Antibody mutations against an Arthrobacter YlxR family protein

A tryptophan, set between two histidines in a helix near the C-terminus, is the most distinctive residue of the site on this target, a YlxR family protein from Arthrobacter. The binder was an antibody Fv. All structures and outcomes described here were computed, with each design judged at its modelled interface, and none was measured.

Target sequence: MALEWIGLMSLRHQPVRTCIGCRGRDDQANLVRWSAVNHGGVSVAEVDLRRRLMGRGAWLHPRPSCVELALKRKAFNRAFRGAVDTRGVEHWLHTLQEVSTSEPPA

Starting Fv: VH: DVQLQESGPSLVKPSQTLSLTCSVTGDSVTGLFWSWIRKFPGNRLEYMGYVLYDGGTRYNPSLKSRISITRDTSKNQYYLDLNSVTTEDTATYYCANFFAFYWGQGTLVTVSA VL: DIVLTQSPATLSVTPGNSVSLSCRASQSSISDVHWYQQKSHESPRLLIKYDSFRESGIPSRFSGSGSGTDFTLSINSVETEDFGMYFCQQSYKGPYTFGGGTKLEIK

Computed backbone of the complex, before any changes:
Amino acid sequence: MALEWIGLMSLRHQPVRTCIGCRGRDDQANLVRWSAVNHGGVSVAEVDLRRRLMGRGAWLHPRPSCVELALKRKAFNRAFRGAVDTRGVEHWLHTLQEVSTSEPPA
Amino acid sequence: DVQLQESGPSLVKPSQTLSLTCSVTGDSVTGLFWSWIRKFPGNRLEYMGYVLYDGGTRYNPSLKSRISITRDTSKNQYYLDLNSVTTEDTATYYCANFFAFYWGQGTLVTVSA
Amino acid sequence: DIVLTQSPATLSVTPGNSVSLSCRASQSSISDVHWYQQKSHESPRLLIKYDSFRESGIPSRFSGSGSGTDFTLSINSVETEDFGMYFCQQSYKGPYTFGGGTKLEIK
């Protein structure tokens, strides 16, 4: 009975997560999940859209200020307990910052 | 799992507006950025533009005056409007997430009198 | 705009042999080149992201390499299911652009 109720909650409600950038709590629908994935001995931060990547998740607001703070503070390294390649996060930041101009980049 | 599906007309007359819908399941359209890409006859791909988490948009300059990408977060959908189409806009249109890492199935739109 | 030039346009190969597909950028020192496979009547499928990171579920015979202006997709021991179109894409600078594609076909 409790497991059934928990299952229904997960279908209808969003868990609250802490953004690793600003440390604010928010519904996970407003955050992006990142996971560390091993590529030939290199740990790489990757967006986890499918909820299929195993292990620890790191949650981040998709806004420039949170992404910048997470990168500056090496928050991915702390979240994943080790050195992590953040090129994917950096490129996402670059995309977010380009939207702030009046002219579309593509 | 994230899934994207395009819907809309397969035939549009010249000078009309081409309007397509992308239905997203398995994630919220507010959490990422969502894009439109088209493939012309002859296998040329063009990244048309995207809409971001806050509704901000970026468009390919070649389409700037004709393109609009919008979203409806209550329906978990985003949309393409391409104004004043010509036969040169005949293509397969894809919705996609991120930098085009995951693609919808594509919908062929023919612009013909 | 950053132009991506893929070569060769068509590559004929006997299954079991290895091939390399080239993608050259018009601007130096780019990164963020991604590789896609598209078979007839299918949507593009991501193979390699960020120059060299293989997407989950992609066979290890696929690998990406390169830096600056020259990027390569390598397919070790081509299998019959590998035939189709291959596209590179850059997401380094907007507008994001695709290469013209390489058709991989059976010899």

Antibody residues carry the prefix H: or L: for the heavy or light chain and are numbered sequentially along each chain; target residues have no prefix. The starting Fv, which could not be placed reliably on the target, served as the first lead.

Round 1. H:Leu32→Tyr/L:Tyr50→Asn, in CDR-H1 and CDR-L2, was predicted to impair binding. One site gained an aromatic ring and the other lost one. Neither design had a trustworthy pose, so the comparison was uncertain and contacts could not explain it. The start remained the current lead.

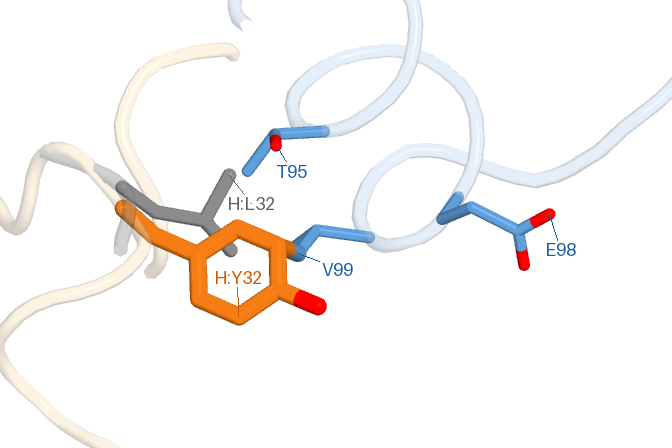
H:Leu32→Tyr near Thr95, Glu98 and Val99, with the old binder laid onto the new pose; the old side chain is gray, the new one orange and the target blue. Here and below, any dashes link polar atoms that lie close in one sampled model; only those that persist from model to model count as bonds in the text.

Round 2. With L:Phe53→Asn, in CDR-L2, predicted affinity fell. A small amide replaced a hydrophobic ring, but the pose stayed unresolved and the mutation was dropped.

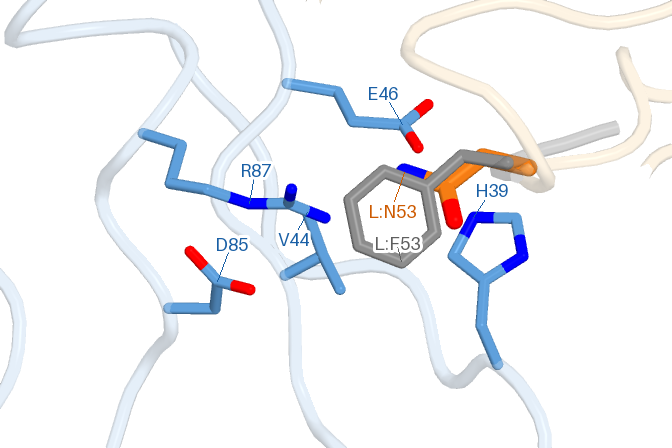
L:Phe53→Asn with His39, Val44, Glu46, Asp85 and Arg87.

Round 3. H:Tyr53→Phe/L:Phe53→Ile, in CDR-H2 and CDR-L2, was predicted to bind worse. The pair removed a hydroxyl from the heavy chain and traded a light-chain ring for a branched aliphatic group. Without a dependable pose, neither could be blamed.

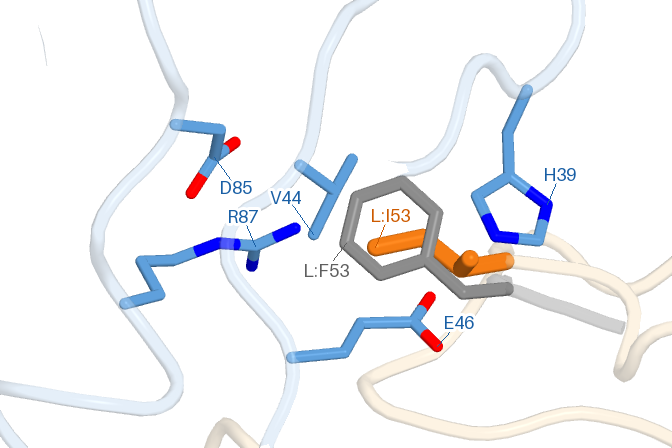
L:Phe53→Ile with His39, Val44, Glu46, Asp85 and Arg87.

Round 4. L:Phe53→Ser lowered predicted affinity. Like asparagine, serine offered polarity at the expense of bulk. That hinted at a use for the ring, although the placement was still too doubtful to say more.

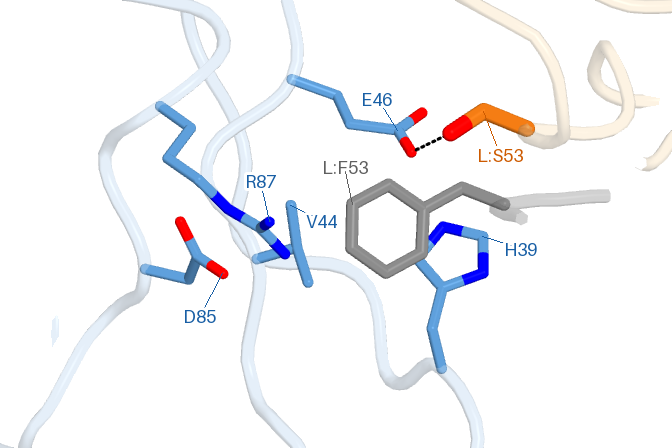
L:Phe53→Ser with His39, Val44, Glu46, Asp85 and Arg87.

Round 5. H:Tyr59→Leu/L:Lys49→Val, in CDR-H2 and the light framework, was predicted to impair binding. An aromatic and a positive charge both gave way to aliphatic groups. Again there were no reliable contacts to interpret, and the start was kept.

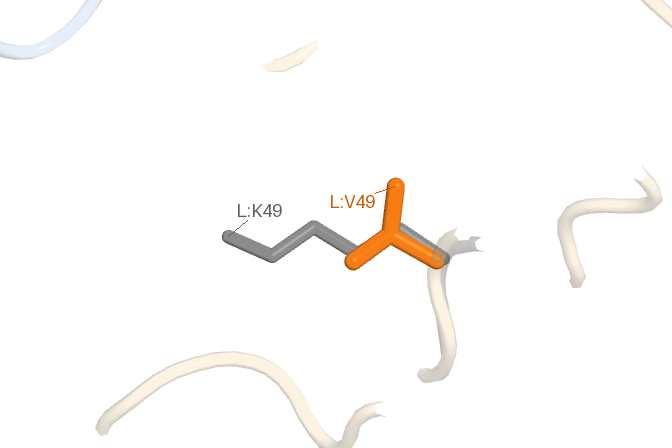
L:Lys49→Val, with the old binder laid onto the new pose and no target residue near enough to draw.

Round 6. H:Tyr59→Glu/L:Phe53→Tyr was predicted to improve binding. A credible pose emerged, with L:Tyr53 lying against the strand residues His39 and Val44 and hydrogen bonding to Asp85. Tyrosine suited this mixed patch, offering a ring for packing and a hydroxyl for the carboxylate. H:Glu59 made no lasting contact, so the tyrosine was the likelier contributor, though it was not tested alone. Both entered the current lead.

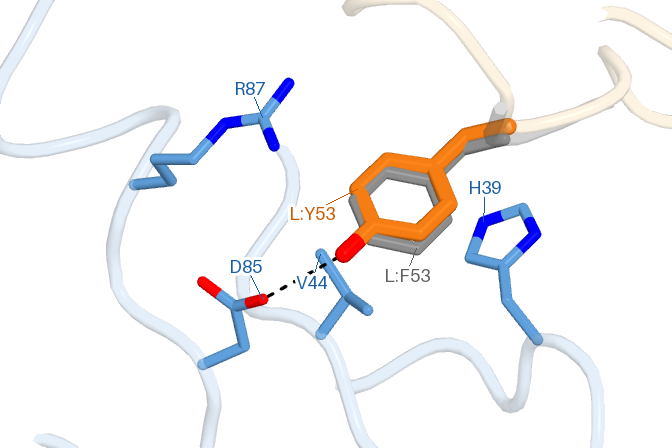
L:Phe53→Tyr with His39, Val44, Asp85 and Arg87.

Round 7. For L:Tyr53→His/L:Gly94→Leu, in CDR-L2 and CDR-L3, predicted affinity fell steeply. The pose became unreliable. Histidine may have been too short to span Val44 and Asp85 as tyrosine had, while leucine could have strained the loop where the glycine backbone had hydrogen bonded to Glu98. Either could account for the loss.

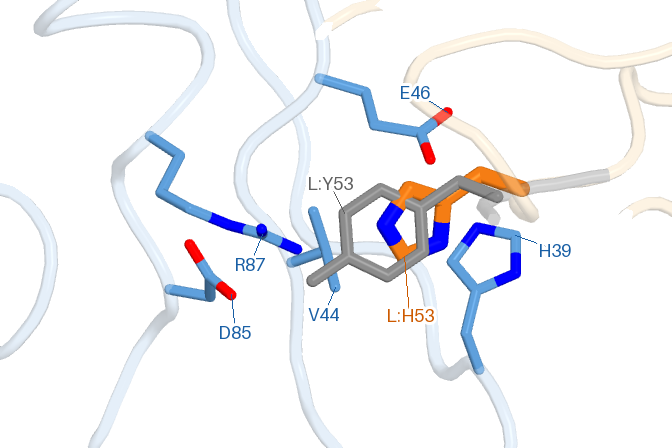
L:Tyr53→His with His39, Val44, Glu46, Asp85 and Arg87.

Round 8. H:Leu32→Ile/L:Tyr53→Lys was predicted to bind far worse. H:Leu32 had rested against Val32 and Leu49, a hydrophobic patch that a β-branched isomer might fit differently. Lysine could in principle pair with Asp85, but had no flat face for His39 and Val44. The pose dissolved into uncertainty, leaving both mutations suspect.

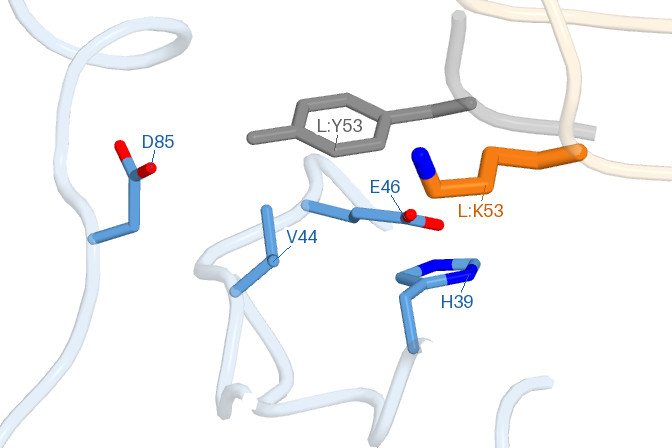
L:Tyr53→Lys with His39, Val44, Glu46 and Asp85.

Round 9. L:Tyr96→Gln, in CDR-L3, was predicted to impair binding. The tyrosine had hydrogen bonded to Thr95 on the helix; with glutamine, the Fv could no longer be placed with confidence. Since glutamine can also form hydrogen bonds, the ring's rigidity or bulk probably mattered. The round 6 design stayed the current lead.

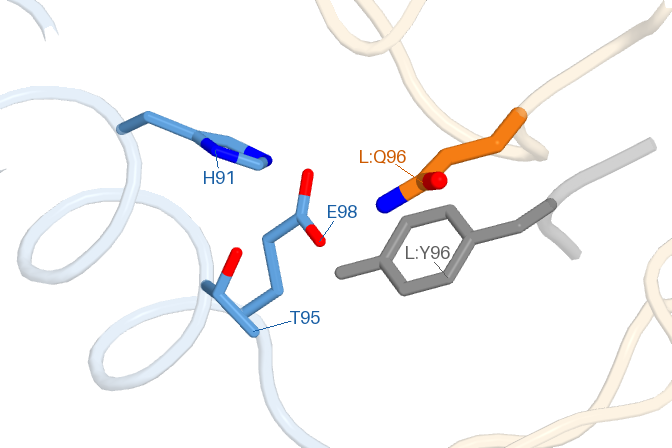
L:Tyr96→Gln with His91, Thr95 and Glu98.

Round 10. With H:Gly56→Arg/L:Asp32→Tyr, in CDR-H2 and CDR-L1, predicted affinity rose sharply. L:Asp32 had touched and hydrogen bonded to His91. Tyrosine gave up that bond but lay across both His91 and His94, neighbors on one face of the helix. H:Arg56 only grazed Leu96, Val99 and Ser100, where glycine had made no persistent contact. The pose shifted, bringing H:Phe99 onto Trp92 and H:Val2 and H:Ala100 onto Leu49, while a salt bridge from H:Asp1 to Arg52 and other contacts were lost. Broader nonpolar packing plausibly outweighed those losses, though the credit belonged to the pair, and both were carried forward.

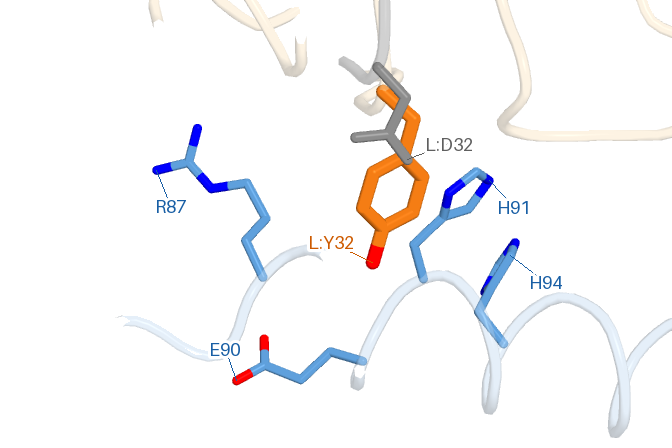
L:Asp32→Tyr with Arg87, Glu90, His91 and His94.

Round 11. L:Ser31→Tyr, in CDR-L1, was predicted to bind better. Neither side chain held a contact with the target, so the effect was presumably indirect. Elsewhere, H:Tyr50 regained Thr95, H:Asn97 reached Leu49, and L:Tyr96 switched its hydrogen bond from Thr95 to Glu98; H:Leu32 left Trp92 and H:Tyr102 left Leu49. These exchanges did not clearly explain the gain, but the design became the current lead.

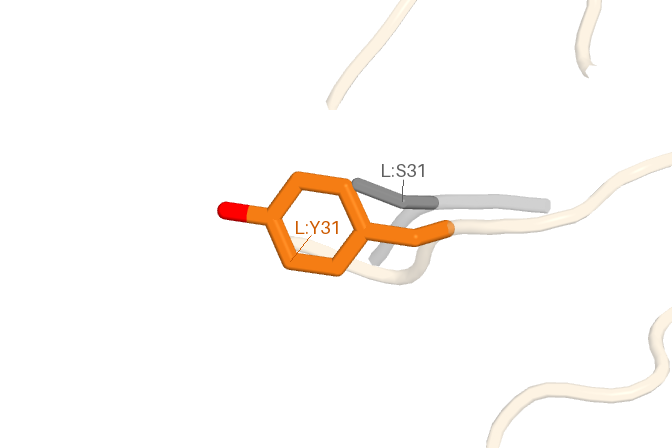
L:Ser31→Tyr, with no target residue near enough to draw.

Round 12. L:Tyr92→Lys/L:Tyr96→Arg, both in CDR-L3, caused a large fall in predicted affinity. Locally, little looked amiss: lysine kept the packing and backbone hydrogen bond to His94, and arginine replaced the hydrogen bond to Glu98 with a salt bridge while also bonding to Thr95. However, the pose moved, and the heavy chain lost contacts with Val32, Leu49 and Arg63. The rings may have held the Fv in register better than flexible, charged side chains could.

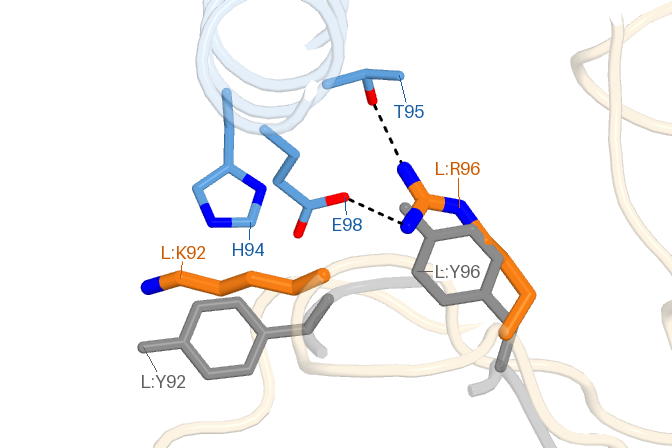
L:Tyr92→Lys/L:Tyr96→Arg with His94, Thr95 and Glu98.

Round 13. H:Asn97→Met, in CDR-H3, left predicted affinity about the same. Methionine met Leu49 just as asparagine had. In the shifted pose, H:Asp1 gained a salt bridge to Arg50 and H:Leu32 returned to Trp92, but H:Phe33 lost Thr95 and Leu96. The changes seemed to cancel, and asparagine was kept.

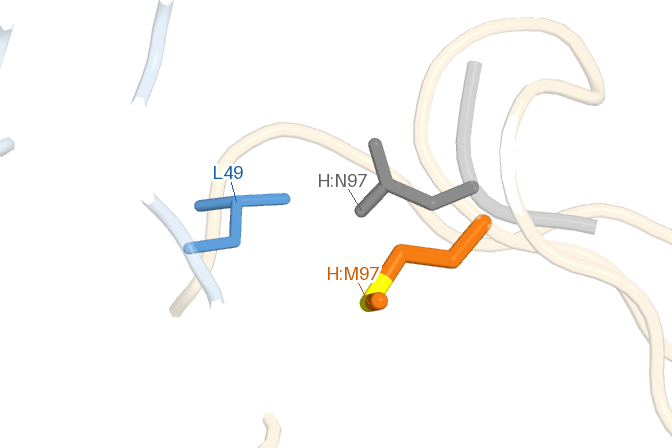
H:Asn97→Met with Leu49.

Round 14. H:Arg56→Thr/L:Tyr32→Asn was predicted to impair binding. Threonine lost the arginine's marginal contacts, and asparagine merely brushed Arg87 and His91 where the ring had covered His91 and His94. L:Tyr92 also lost its packing against His94, and a new salt bridge from L:Asp51 to Arg87 did not compensate. Together with round 10, this suggested that the histidines favored an aromatic partner, although H:56 had changed both times.

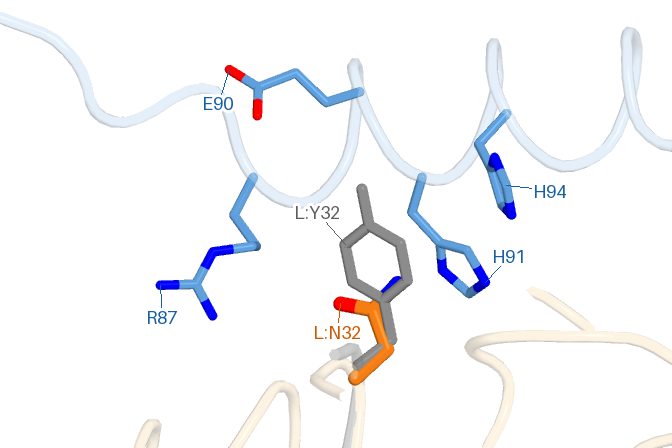
L:Tyr32→Asn with Arg87, Glu90, His91 and His94.

Round 15. H:Tyr50→Val/L-shaped
H:Leu52→Phe, both in CDR-H2, made little difference to predicted binding. Valine gave up the tyrosine's contacts with Thr95 and Val99, while phenylalanine met Leu96 instead of leucine's partner, Val99. H:Arg58 left Val99 for a salt bridge with Glu98. This end of the helix apparently tolerated some rearrangement, and the current lead stood.

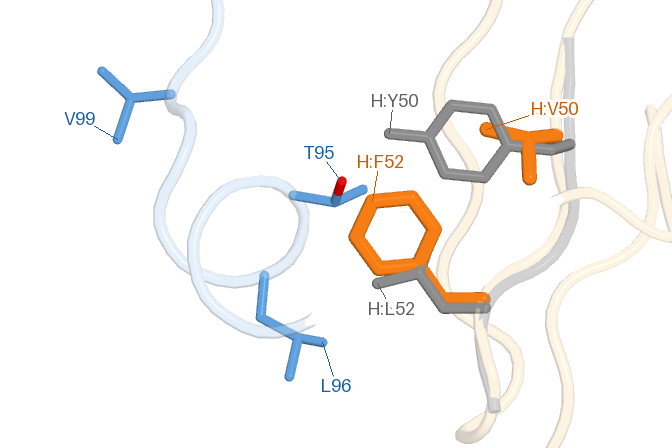
H:Tyr50→Val/H:Leu52→Phe with Thr95, Leu96 and Val99.

Round 16. Predicted affinity held roughly level with H:Arg58→Tyr/H:Asn97→Leu, in CDR-H2 and CDR-H3. Tyrosine only skimmed Val99, against which arginine had packed, and leucine lost Leu49. As the pose shifted, H:Tyr102 picked up Leu49 and H:Phe98 reached Val47, while H:Phe99 left Trp92. As in round 13, extra hydrophobicity at H:97 brought no evident benefit, and the pair was not kept.

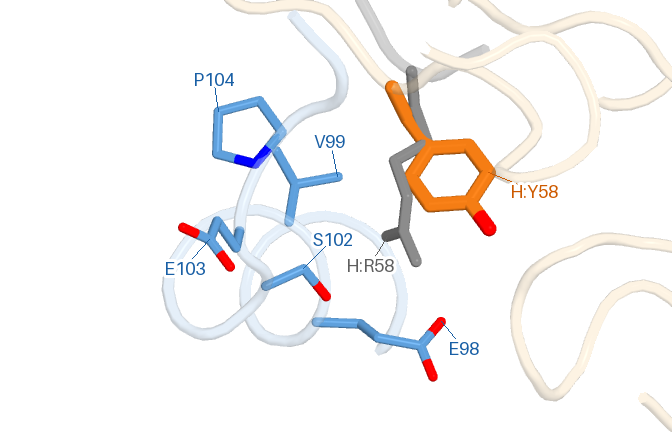
H:Arg58→Tyr with Glu98, Val99, Ser102, Glu103 and Pro104.

Round 17. H:Thr30→Tyr/H:Phe99→Val, in CDR-H1 and CDR-H3, was predicted to bind worse. Tyrosine reached Asn30 and Pro62, where threonine had just brushed Ala29. But phenylalanine had spanned His91, Trp92 and Thr95, and valine retained only Trp92. Losing that central ring was the likelier cause, although contacts with Val32 and Arg63 also disappeared and the mutations were not separated.

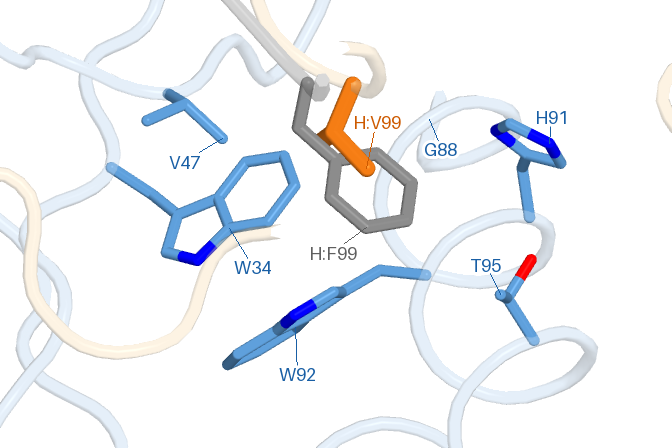
H:Phe99→Val with Trp34, Val47, Gly88, His91, Trp92 and Thr95.

The best design was that of round 11, carrying H:Gly56→Arg/H:Tyr59→Glu/L:Ser31→Tyr/L:Asp32→Tyr/L:Phe53→Tyr. It had a confidently modelled interface and was predicted to bind far better than the start.

Final Fv: VH: DVQLQESGPSLVKPSQTLSLTCSVTGDSVTGLFWSWIRKFPGNRLEYMGYVLYDGRTRENPSLKSRISITRDTSKNQYYLDLNSVTTEDTATYYCANFFAFYWGQGTLVTVSA VL: DIVLTQSPATLSVTPGNSVSLSCRASQSSIYYVHWYQQKSHESPRLLIKYDSYRESGIPSRFSGSGSGTDFTLSINSVETEDFGMYFCQQSYKGPYTFGGGTKLEIK

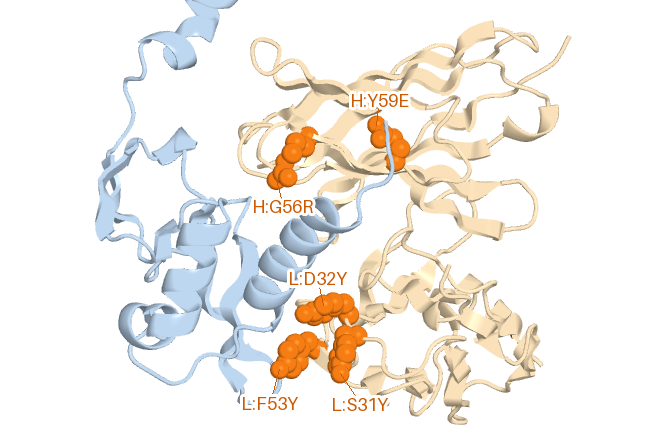
The final complex, with the target pale blue, the binder pale orange and side chains that differ from the start as orange spheres.

The predictions favored aromatic side chains along the helix from Arg87 to Val99. His91 was its hub, surrounded by H:Phe98, H:Phe99, L:Tyr32 and L:Tyr50. H:Phe33 and H:Phe99 covered Trp92 and Thr95, L:Tyr32 and L:Tyr92 covered His94, and L:Tyr96 and the L:Gly94 backbone hydrogen bonded to Glu98. Beside the helix, tyrosine was the preferred residue at L:53, packing against His39 and Val44 while bonding to Asp85 and Arg87. Aliphatic groups, notably H:Leu32, covered Val32 and Leu49, and salt bridges joined H:Asp27 to Arg51 and L:Lys49 to Glu46. H:50, H:52, H:58 and H:97 tolerated the substitutions tried, and L:31 favored tyrosine over serine without touching the target. The models argued against replacing the rings at L:32, L:53, L:92, L:96 and H:99 with smaller or charged side chains, even when a salt bridge was gained, though most of that evidence came from paired mutations.